Q: How does the starting design, a 74-residue minibinder, sit on its target, a bacterial toxin?

Target: MSIRWDPLKNEWLKRTRGISFEDILRAPFVAIEQHPKRPNQKLMLFEREGYIWVVPYVENGEEVFLKTLFPSRMYTKKWIRGELE

Starting design: SSRDDRIDRLEQAYMFDKWDDIDDAFDELSARLMASGSLSPAEILEIIEKVMSELEDEYEQEFEAELAEILEDD

This is the structural model for those sequences.
């Protein structure tokens, strides 16, 4: 099993959102959700500093490719209300 | 409440429409810049940051305008 991502995107995320894929993978895991529009993608949810970050990914065999990461007001509200997991 | 439902729908649409589009745009732009063969990774990142920042600003302005309309409805 391996986890991969685009190195250029990882650097862009560090610069623009203050967090890399390495950083978000160290954060507390919360849940996995299905992507509501893309059937081949799932979402990993992590908690960081009181806020939920979403990491969409695709699977190919035992390889996992992380697409991006972004903060989510919607999932943060659900998390505070105890509606995740 | 009807207001809360509208906000939830806006936030869900904003989250996936925006972030999917931005991620697709990043992949497309970075592939084109790499194929040019004349740009360093640092130069590619500078161009990407500018283009993506403009796109993100447009989505954020749209979200704020739509949210403000919901909040003004009584």

A: The structures and binding effects here are computed, not measured, and may be mistaken. Two binder helices form the interface. On the first, M15, F16 and W19 cover a patch including target H35, P36 and F70, while acidic side chains pair with target K9, K37, R38, K67 and K77. Binder F26 joins L45, I48 and M52 of the second helix around target W12.

Q: Is predicted binding lower or higher after the binder swaps E11D and L45Y?

A: Much lower. On helix 1, the shorter D11 trades a salt bridge with target K77 for a hydrogen bond to the backbone of target R73. On helix 2, Y45 still touches target E11 and W12 but loses L8. Either swap could be responsible, and the starting design remains the current lead.

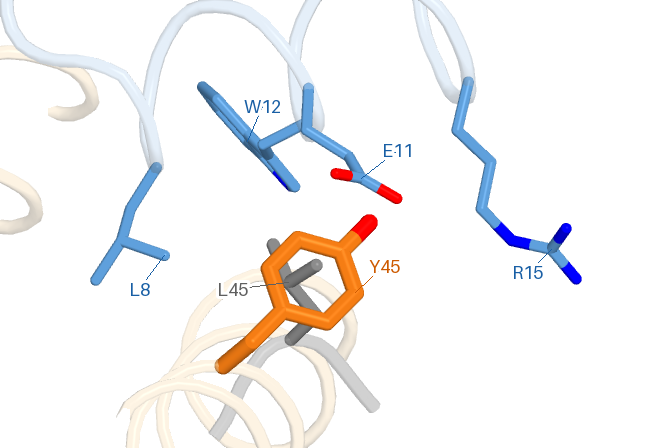
L45Y beside target L8, E11, W12 and R15, with the old side chain gray, the new one orange and target residues blue. These views use one predicted model apiece and draw its polar contacts as dashes; the text follows the consensus of the predictions, so the two can differ.

Q: Is the D17N mutant expected to bind more tightly than the current lead?

A: No, about as tightly. The helix 1 salt bridge to target K37 becomes a hydrogen bond, so a neutral polar partner seems sufficient there. D17 stays.

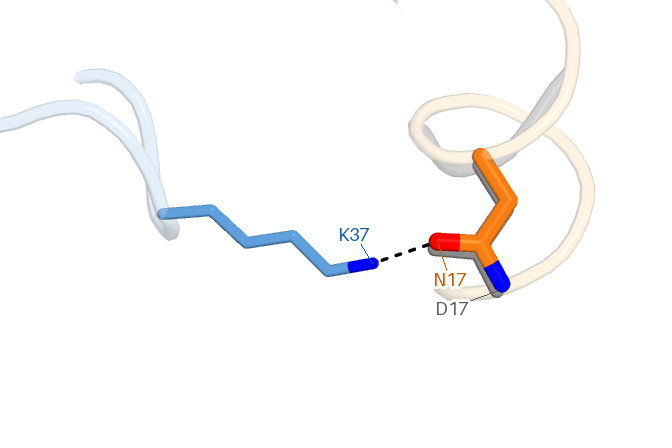
D17N beside target K37.

Q: Do L45F and F63L render the binder less effective in the predictions?

A: Yes, far less effective. On helix 2, F45 keeps leucine's contacts and adds target R15, but L63 loses phenylalanine's packing against target R73. Binder M15 also leaves target M74 and Y75. That patch may have loosened, though the swaps' effects cannot be separated. Neither is kept.

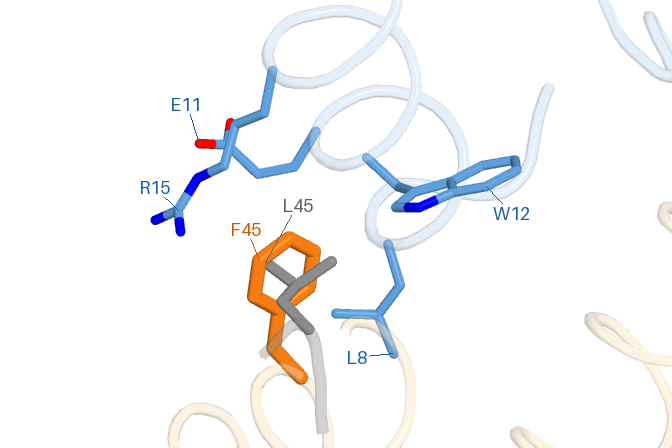
L45F among target L8, E11, W12 and R15.

Q: Suppose D20A and E49L were present. Would this become a poorer binder?

A: Yes, it is predicted to be poorer. Alanine on helix 1 gives up a hydrogen bond to target H35 and a salt bridge to R38, which it now only grazes. L49 on helix 2 rests against target W12 and R15 without glutamate's salt bridge to R15. Removing two acids from beside arginines plausibly hurts, and both swaps are dropped.

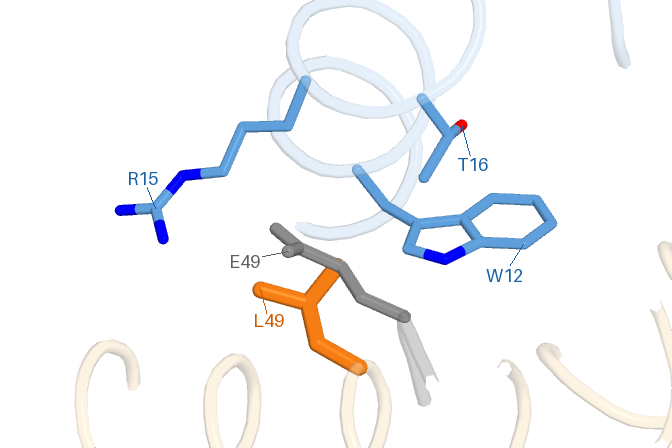
E49L near target W12, R15 and T16.

Q: How does A65R alter the modelled interaction?

A: It leaves it essentially unaltered. Neither alanine nor arginine makes a lasting target contact from this spot on helix 2, and A65 stays.

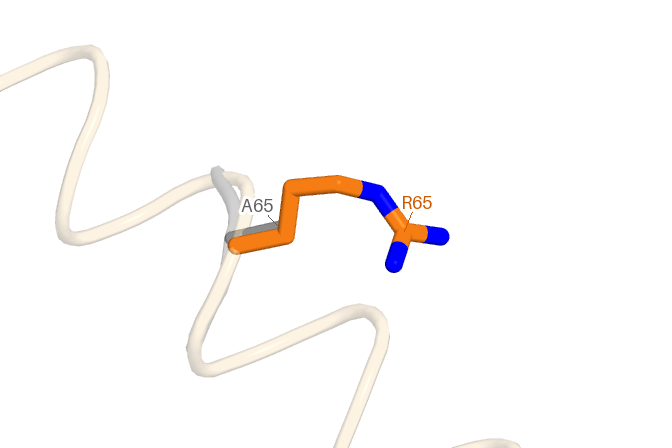
A65R, with no target residue near enough to draw.

Q: Is computed binding lower or higher after M15D and A42E?

A: Higher, and this mutant becomes the current lead. On helix 1, D15 gives up methionine's contacts with target M74 and Y75 but stays against F70 and S72, adding a hydrogen bond to S72. On helix 2, E42 forms a salt bridge with target R15 where alanine has no stable contact. Binder F16 also picks up target Y75, and binder W19 reaches target P71. Either new polar link could contribute.

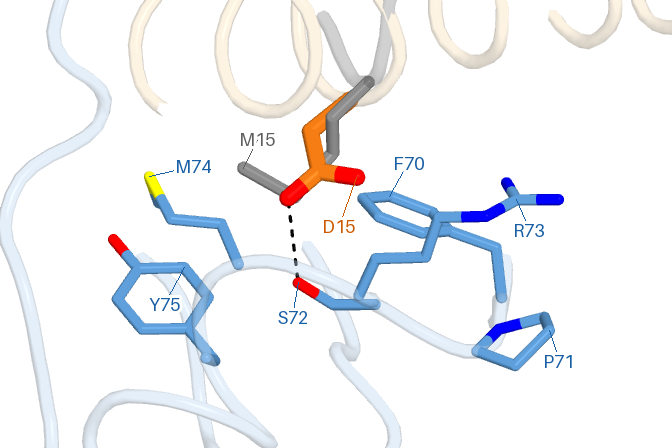
M15D beside target F70, S72, M74 and Y75.

Q: Is the mutant with Q12S and L45W predicted to bind more tightly than this new lead?

A: No, less tightly. The small S12 on helix 1 only brushes target M74, where glutamine packs against it. W45 adds contact with target R15, but the bridge from binder E42 to that arginine disappears, as does binder I48's contact with target W12. The bulky ring may crowd its neighbours. The lead is unchanged.

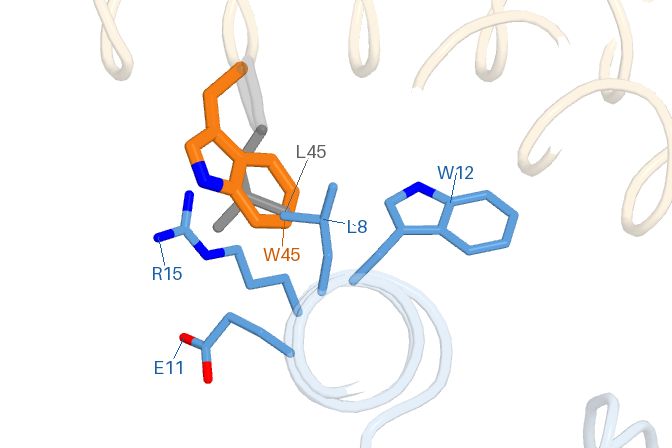
L45W among target L8, E11, W12 and R15.

Q: Do D20Q and E49Q make the binder less effective?

A: Yes, less effective by prediction. Q20 hydrogen-bonds to target R38 but loses the salt bridge and the bond to target H35. Q49 keeps target T16 and loses R15. Amides seem to be poor substitutes for acids at one or both sites, so the acids stay.

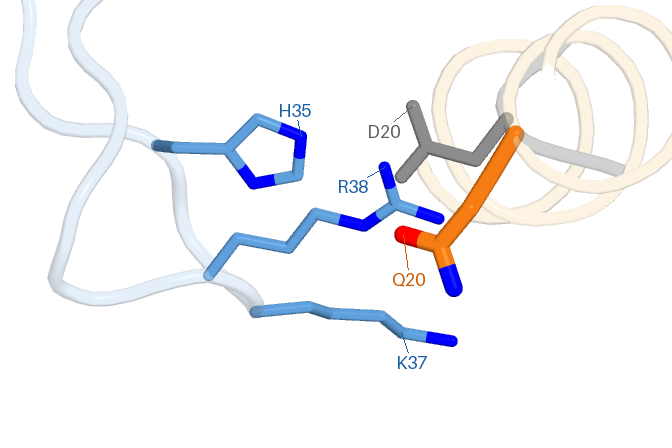
D20Q near target H35, K37 and R38.

Q: Suppose Q12I and D20E were present. Would the binder be expected to be poorer?

A: Yes, poorer. I12 still lies against target M74, and E20 keeps the links to target H35 and R38. Nearby, however, binder D23 exchanges its bridges with target K9 and K67 for links to R17 and T68. The longer acid may shift this network, but the contacts give no clear cause. Neither swap is kept.

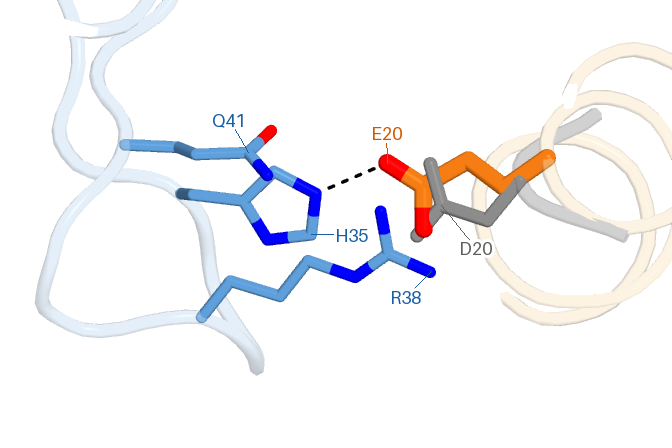
D20E near target H35, R38 and Q41.

Q: How do E11D and D23W alter the interaction?

A: The predicted interaction is greatly diminished. D11 bridges to target R73 as well as K77 here. On helix 1, W23 lies against target W12 and T68 but forfeits the salt bridges to K9 and K67, while binder F26 and M34 lose target L8. A large ring may fit this polar site badly, although D11 could share the blame. Both are dropped.

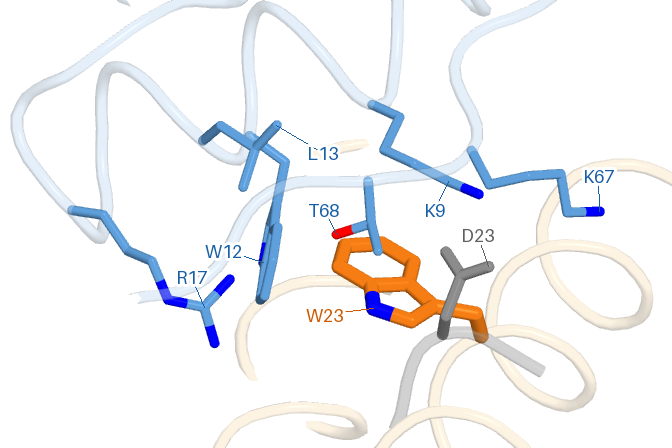
D23W among target K9, W12, K67 and T68.

Q: Is modelled binding lower or higher after E56P?

A: Lower. The salt bridge to target R17 goes, and proline makes no lasting contact in its place. Lacking a backbone NH, it may also distort helix 2, which would fit binder I48 losing target W12. E56 stays.

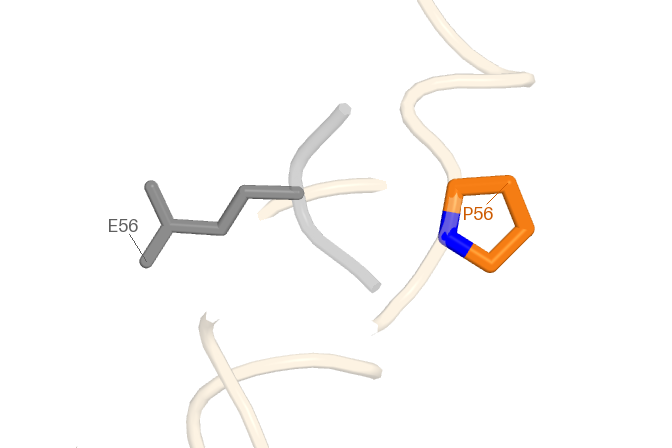
E56P, with the old binder laid onto the new pose and no target residue near enough to draw.

Q: Does the mutant with F16L and L45W bind more tightly than the current lead?

A: No, it is predicted to bind far less tightly. On helix 1, F16 spans target H35, P36, L43 and Y75, whereas leucine reaches only P36. W45 again touches target R15, and binder E42 again loses its bridge. Shrinking one hydrophobic anchor and enlarging another may both be costly. Neither swap is kept.

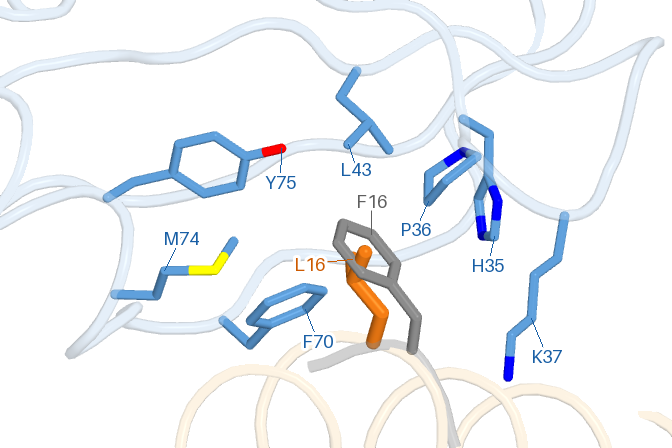
F16L among target H35, P36, L43 and Y75.

Q: Do E11S and F63M render the binder less effective in the predictions?

A: Yes, less effective. Of target R73, M74 and K77, S11 retains only M74. M63 loses the ring's contact with target R73, and binder E60's bridge to that arginine goes too. Leaving it uncovered is a plausible cause, and the lead stands.

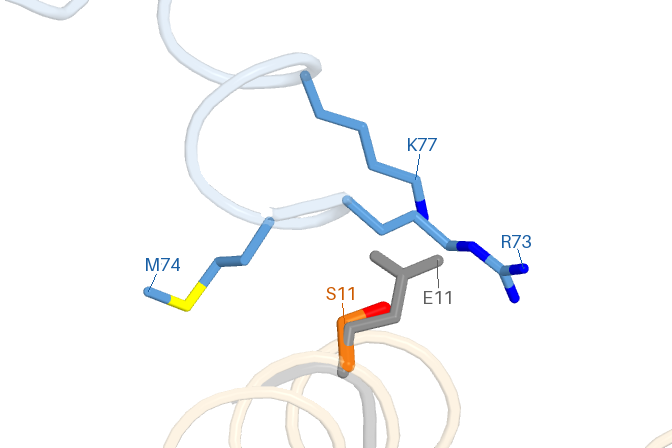
E11S beside target R73, M74 and K77.

Q: Suppose D23N were present. Would this become a poorer binder?

A: No, it is predicted to be a better one, and it becomes the current lead. N23 stays against target T68 and replaces the bridges to K9 and K67 with a hydrogen bond to K9. Binder F16 gains target M74, and binder W19 bonds to the backbone of target P71. A neutral group of similar size may be easier to bury at the interface than a charged one.

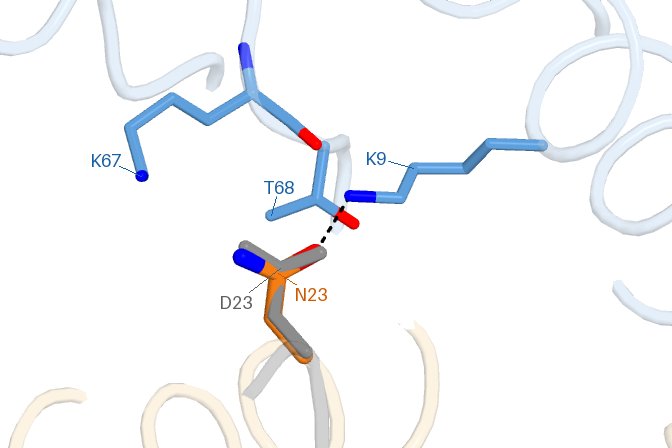
D23N beside target K9, K67 and T68.

Q: How do E11V and E49F alter the computed interaction?

A: It is greatly diminished. V11 keeps target R73 and M74 but loses K77. F49 touches only target T16, giving up both packing and a salt bridge with R15. The result fits a preference for an acid at binder position 49, without isolating it. Both swaps are dropped.

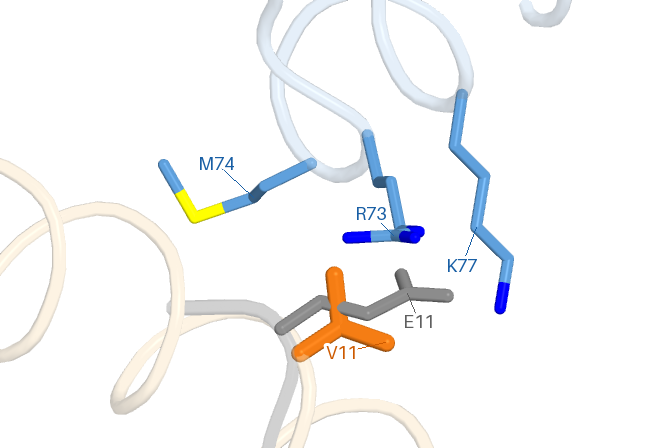
E11V beside target R73, M74 and K77.

Q: Is predicted binding lower or higher after N23H?

A: Much lower. Histidine keeps a hydrogen bond to target K9 and adds bonds to K67, but leaves T68. Further along the helix, binder E11 and F16 both lose target M74. The ring may shift helix 1 enough to outweigh the new bonds. N23 stays.

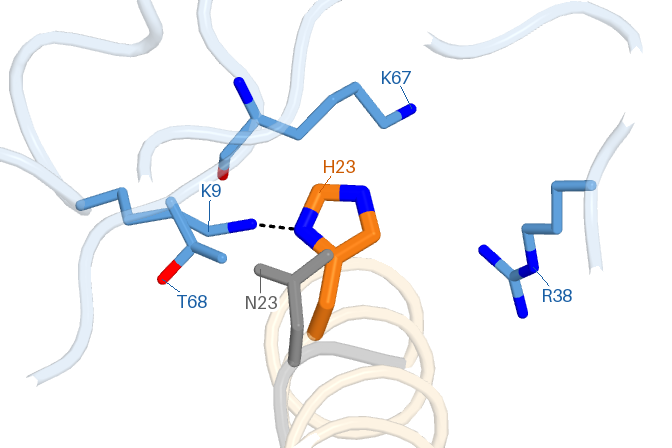
N23H among target K9, R38, K67 and T68.

Q: Is the E11M mutant expected to bind more tightly than the current lead?

A: No, about as tightly. Methionine preserves the packing against target R73 and M74 and loses the K77 salt bridge. That bridge therefore seems dispensable, at least when a long side chain remains. E11 stays.

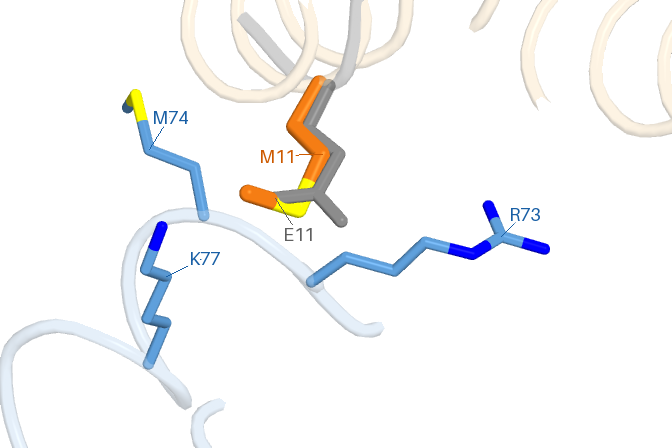
E11M beside target R73, M74 and K77.

Q: Which design comes out best overall?

A: The one carrying M15D, D23N and A42E. It is predicted to bind far better than the start, and its interface is modelled with confidence.

Final design: SSRDDRIDRLEQAYDFDKWDDINDAFDELSARLMASGSLSPEEILEIIEKVMSELEDEYEQEFEAELAEILEDD

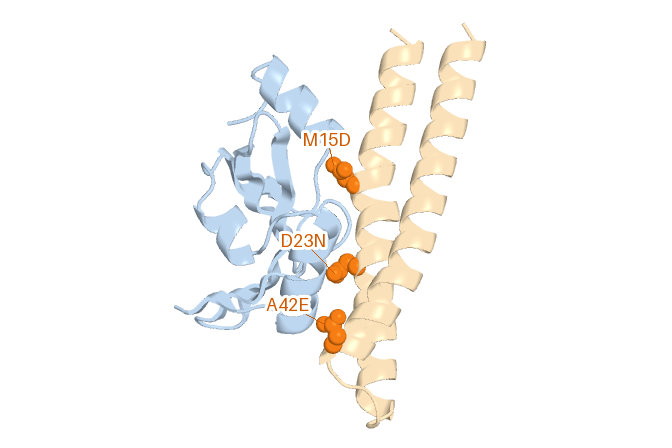
The whole final complex, with the target pale blue, the binder pale orange and the side chains changed by M15D, D23N and A42E as orange spheres.

Q: What does this target want from a binder?

A: The predictions favor two hydrophobic patches bordered by acids. Binder F16 and W19 supply rings for the surface around target P36, F70 and Y75, while binder F26, M34, L45, I48 and M52 cover target L8 and W12. Binder F63 rests against target R73. Among the acids, binder D20 and D24 face target R38, binder E42 and E49 face target R15, and binder E56 faces target R17. The binder's D15 and E42 are favored as a pair.

Not every target lysine needs an opposite charge. Binder position 23 does best with a compact, neutral asparagine, position 17 tolerates asparagine, and position 11 tolerates methionine.

The predictions argue against rings at binder position 23 and proline at 56. With less certainty, because these swaps come paired with others, they also disfavor aromatics at 45, replacing D20 or E49, and removing the rings at 16 and 63.